Refining a minibinder against a clostridial nucleotidyltransferase domain protein

The starting design was a 90-residue minibinder that laid its first and third helices against a helical surface of a nucleotidyltransferase domain protein from Clostridia. All structures and binding effects described here were computed from modelled interfaces, not measured.

Target sequence: MDSRNVIRNIAEKYNLQSVGIFGSRSRGDNREDSDYDIFVIGSLSLDEELKLESELENLLNDNVDVVKINENTDKLLLKNIVNDAEVIYSKNNAFENLYKFIERFFIENSDFIHRRETDLID

Starting design: MSEEEYESLYMKYIFLANEIVGEAAGYVLEKGNFEEFEKLEKELYEEFDSELEKDPEIPEDLKEELRKKFKEIIEKFKEKVKRRLEKEKQ

On the binder's first helix, F15 rested against target I10 and E55, N18 hydrogen-bonded to target S54, E19 formed a salt bridge with target K51, and L29 touched target L46. On its third helix, K69 and I73 met target N58, F77 covered target L50, K51 and S54, and K80 and R84 paired with target glutamates. Each new design was made from, and compared with, the current lead, the best design up to that point.

F15->Y + P56->K + E88->Q was predicted to bind worse. Only F15 had been in steady contact with the target, but the variant could not be placed with confidence, so the loss could not be traced to its added hydroxyl or to either other substitution.

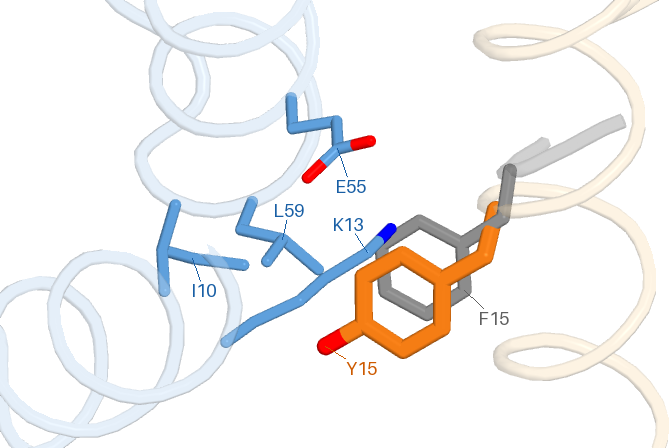
F15->Y near target I10, K13, E55 and L59, with the old side chain gray, the new one orange and target residues blue. Each close-up shows one of several predicted models, with close polar atoms joined by dashes; the discussion ignores those that don't recur across predictions.

N18->Y + E23->N + K69->Y weakened predicted binding greatly and left no reliable pose. Binder N18 and K69 had hydrogen-bonded to target S54 and N58, and bulky rings may have fitted poorly at these polar spots.

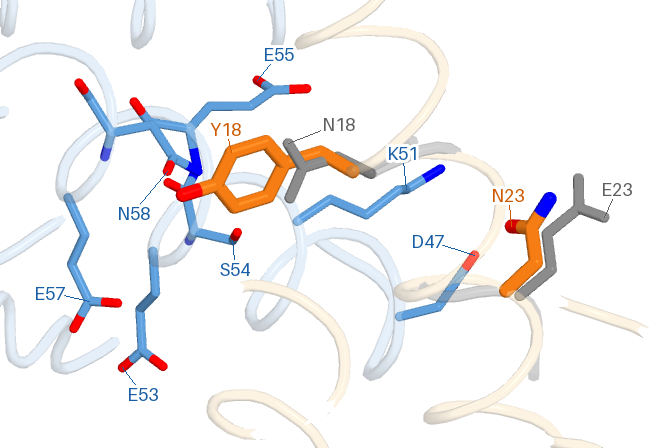
N18->Y and E23->N overlaid on the lead's pose, near target D47, K51, S54 and E55.

With F15->Q + G26->N + R84->Y, predicted binding was weaker and the placement uncertain. The design gave up both the ring against target I10 and the arginine paired with target E49, and either loss could have mattered.

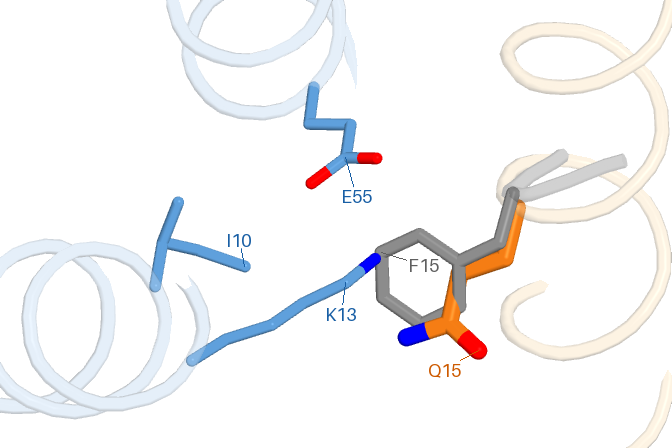
F15->Q near target I10, K13 and E55.

G22->A was predicted to bind worse, with no dependable pose. The glycine, on the first helix, only grazed target D47 and K51. Alanine normally stabilizes a helix, so the result suggested too little room for even a methyl group.

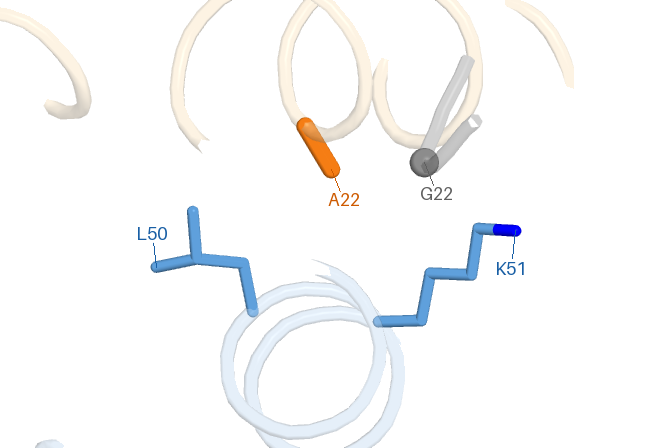
G22->A near target L50 and K51.

E19->Y + G22->N + L29->S + F77->L was predicted to bind far worse, and its position was unresolved. It removed the acid facing target K51, enlarged the glycine, and shrank the side chains on target L46 and L50, too many changes to separate.

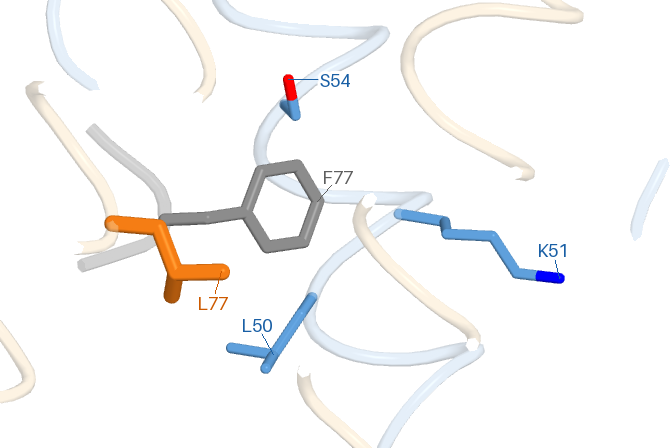
F77->L overlaid on the lead's pose, near target L50, K51 and S54.

K76->L gave weaker predicted binding and no trustworthy pose. The lysine had hydrogen-bonded to target N63 near acidic E57, surroundings that probably suited a charged amine better than a hydrocarbon.

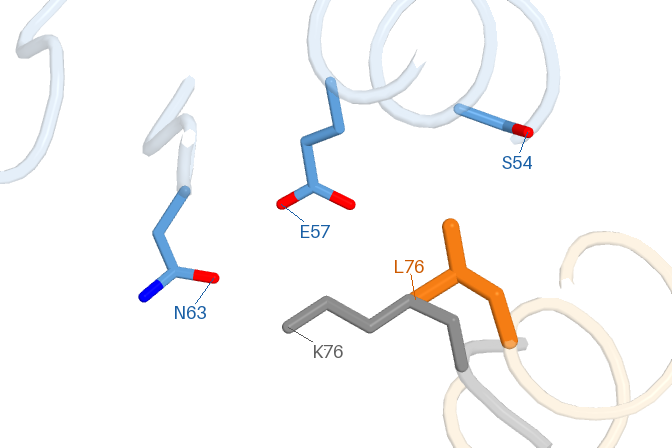
K76->L near target S54, E57 and N63.

For F15->G, predicted binding was weaker and the model settled on no clear arrangement. Glycine took away the ring lying on target I10 and E55 and may also have loosened the binder's helix.

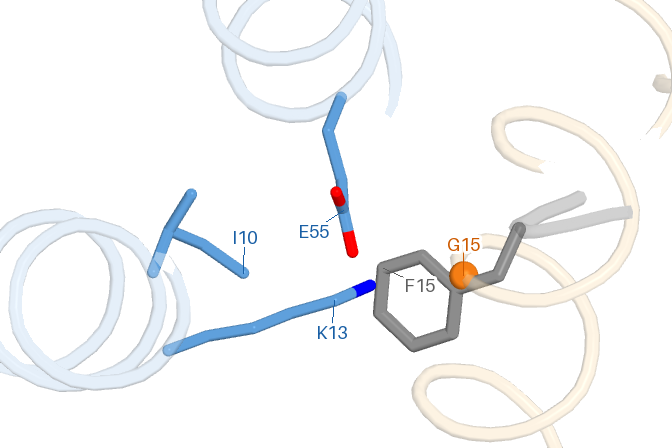
F15->G near target I10, K13 and E55.

N18->S was predicted to bind far better and became the current lead. Like asparagine, serine hydrogen-bonded to target S54 and lay against target E55, while binder F77 lost its contact with target K51. The contacts did not explain so large a gain, though the shorter side chain may have let the helices sit together more easily.

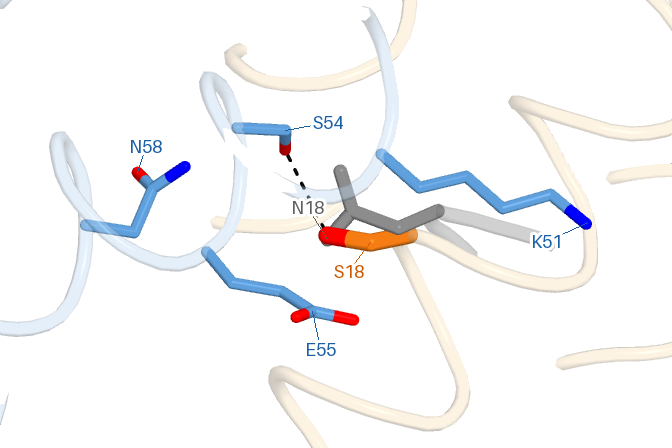
N18->S near target K51, S54, E55 and N58.

E7->Y + G22->K + K80->I made predicted binding much weaker, without a credible pose. Isoleucine could not keep the salt bridges from binder K80 to target E53 and E57, and a long lysine at position 22 may have added crowding.

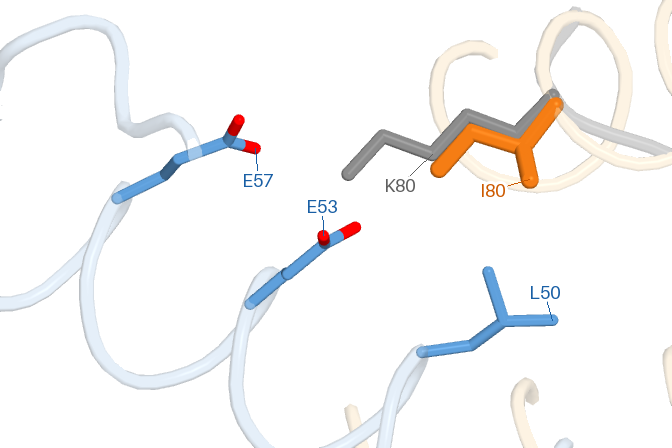
K80->I overlaid on the lead's pose, near target L50, E53 and E57.

I73->L was predicted to bind far worse and could not be positioned reliably. The isoleucine had pressed against target N58. Because leucine has the same size and similar chemistry, the branching of the side chain probably mattered.

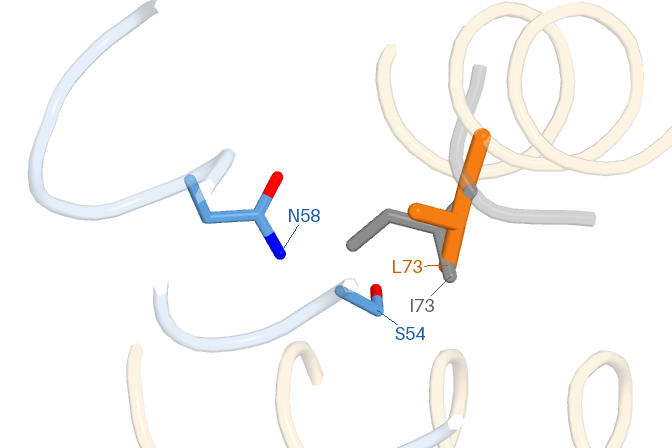
I73->L near target S54 and N58.

Predicted binding was weaker with G26->A. The new methyl reached target D47, which glycine had only brushed, but the salt bridge to target K51 passed from binder E19 to E23. The added contact may not have paid for that rearrangement.

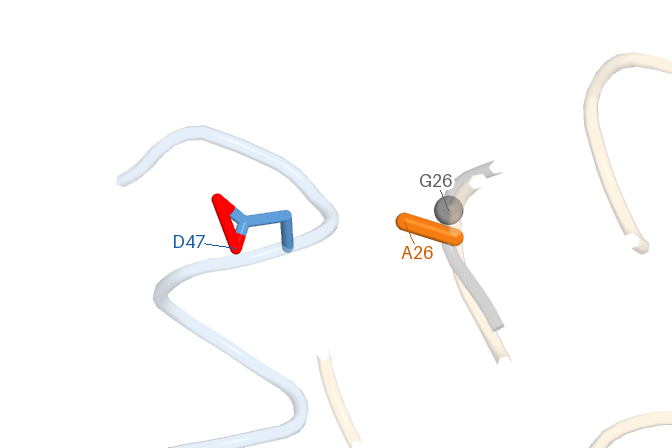
G26->A near target D47.

Y10->F + I73->R + K76->Y was predicted to bind much worse, with an uncertain pose. Binder Y10, which lay on target L59, lost only a hydroxyl. Replacing I73 and K76 was a plausible cause, since each had proved sensitive alone.

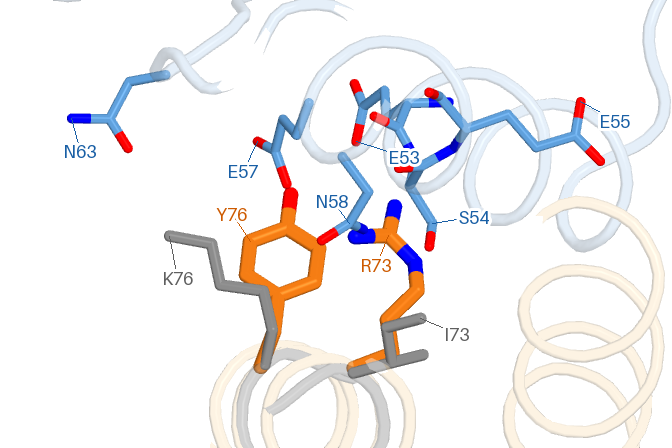
I73->R and K76->Y overlaid on the lead's pose, near target S54, E57, N58 and N63.

E19->L + L29->R + R84->S sharply weakened predicted binding, and no firm placement emerged. The acid paired with target K51 was gone, and a charge replaced the leucine on hydrophobic target L46. Binder R84 had made only glancing contacts in this lead.

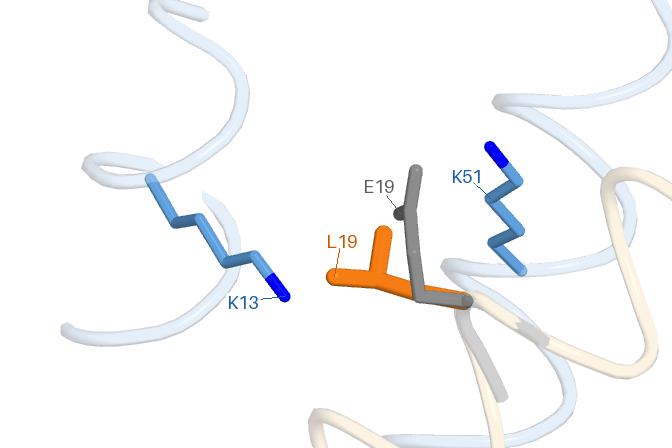
E19->L overlaid on the lead's pose, near target K13 and K51.

K89->N left predicted binding about the same and was not kept. Neither side chain, at the end of the third helix, made steady contact with the target.

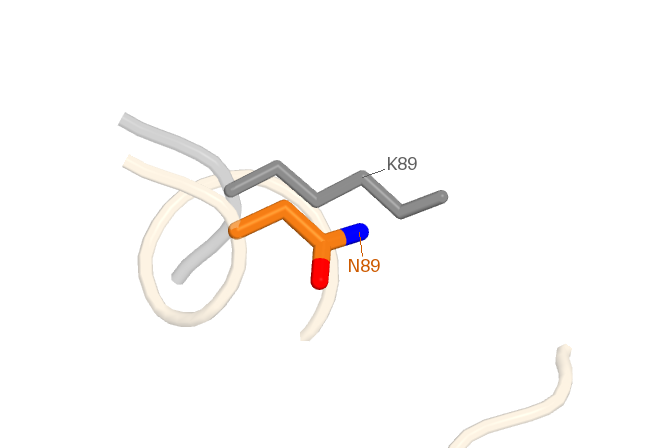
K89->N, with no target residue close enough to be drawn.

E19->Q was predicted to bind far worse. Glutamate had formed a salt bridge with target K51, whereas glutamine hardly reached it. The two are nearly the same shape, which pointed to the negative charge as the useful feature.

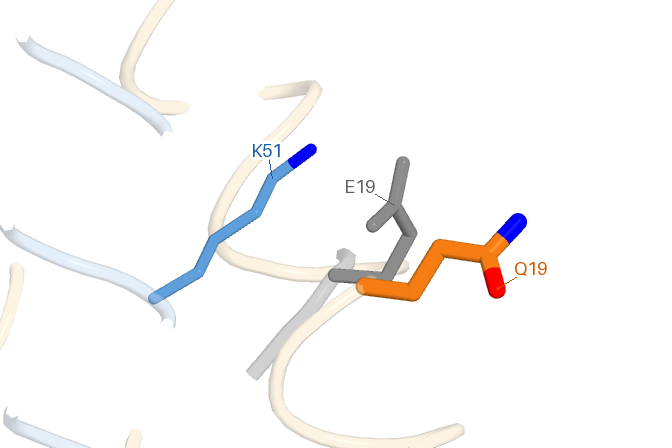
E19->Q near target K51.

With E19->D + G26->A + F77->M + K80->R, predicted binding was stronger, and this design became the current lead. D19 kept the negative charge, now pairing with target K13 while resting against target K51. A26 touched target L46 and D47, M77 stayed on target L50, and R80 preserved the salt bridges to target E53 and E57. Binder K69 also moved its hydrogen bond from target N58 to N61. No one substitution could be credited, and G26->A had been unfavorable alone, so its effect may have depended on its partners.

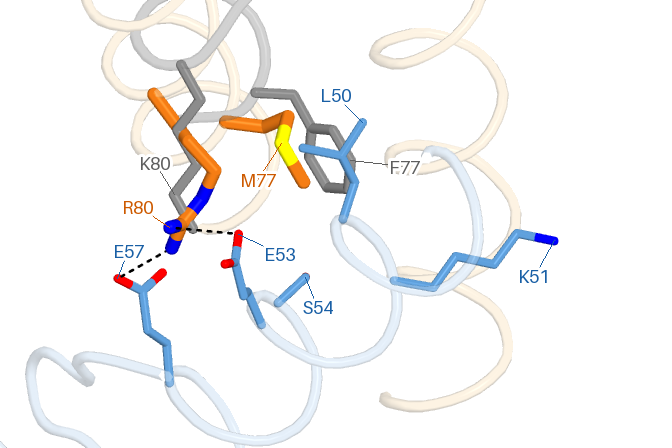
K80->R and F77->M near target L50, E53, S54 and E57.

Y10->E + A26->E + K69->E was predicted to bind far worse. Binder position 10 lost its contact with target L59, position 69 lost its hydrogen bond to target N61, and E26 sat beside the like charge of target D47. Although binder D19 gained a salt bridge with target K51, the added acids probably suited this already acidic surface poorly.

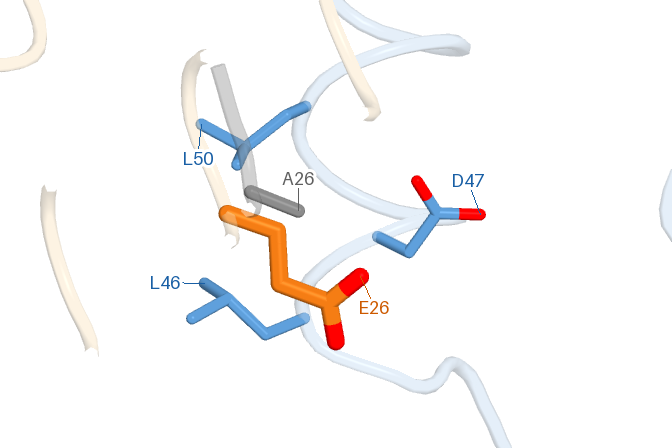
A26->E near target L46, D47 and L50.

M11->T + F15->Y + E75->R was predicted to bind better and became the current lead. Y15 kept the ring's contacts with target I10, E55 and L59. T11 largely withdrew from target M1, V6, N9 and L59, R75 made no steady contact, and binder D19 lost its salt bridge with target K13. These contacts did not account for the gain, but they showed that tyrosine, earlier part of an unfavorable combination, could fit at position 15.

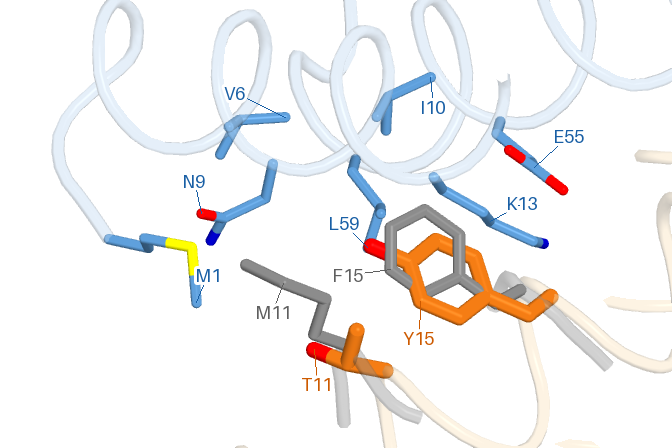
F15->Y and M11->T near target M1, V6, N9, I10, E55 and L59.

D19->W + K76->T + R80->H gave much weaker predicted binding and no reliable pose. Tryptophan replaced the acid beside target K51, and threonine shortened the side chain reaching target E57 and N58. Histidine, usually neutral, was unlikely to sustain the salt bridges to target E53 and E57.

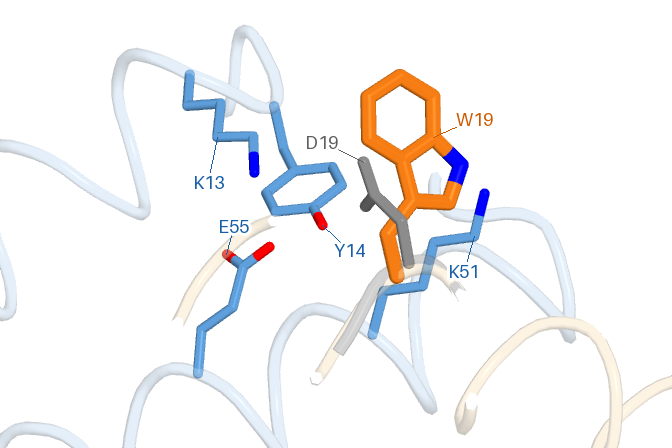
D19->W overlaid on the lead's pose, near target K13, Y14, K51 and E55.

The best design overall carried N18->S, then E19->D + G26->A + F77->M + K80->R, then M11->T + F15->Y + E75->R. It was predicted to bind far better than the starting design, with a confidently modelled interface.

Final design: MSEEEYESLYTKYIYLASDIVGEAAAYVLEKGNFEEFEKLEKELYEEFDSELEKDPEIPEDLKEELRKKFKEIIRKMKERVKRRLEKEKQ

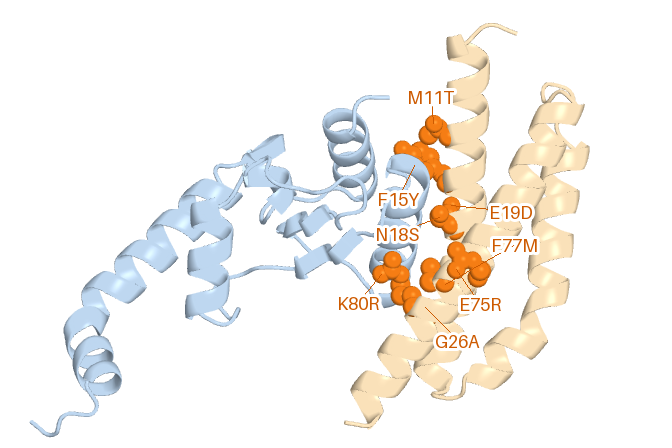
The whole final complex, with the target pale blue, the binder pale orange and the side chains that differ from the start as orange spheres.

Against this target, the predictions favored a first helix with small residues in the middle and larger ones on either side. That meant serine at binder position 18, hydrogen-bonding to target S54 and the backbone of E55, and glycine at 22. Binder Y10, I14 and an aromatic ring at 15 covered target L59 and I10, while L29 covered target L46 and L50. An acid was favored at binder position 19 near target K51, with binder E23 supplying that salt bridge in the final model.

On the third helix, the predictions favored isoleucine at 73 against target N58 and a hydrophobic residue at 77 on target L50. Around them, the long basic side chains of binder K69, K76, R80 and R84 met target N58, N61 and the glutamates E49, E53 and E57. The clearest things to avoid, each predicted to weaken binding on its own, were removing the ring at 15, neutralizing 19, enlarging 22, and putting leucine at 73 or 76. Bulk at 18, loss of the charge at 80, and acids at 10, 26 and 69 also looked unfavorable, though these were tried only in combinations.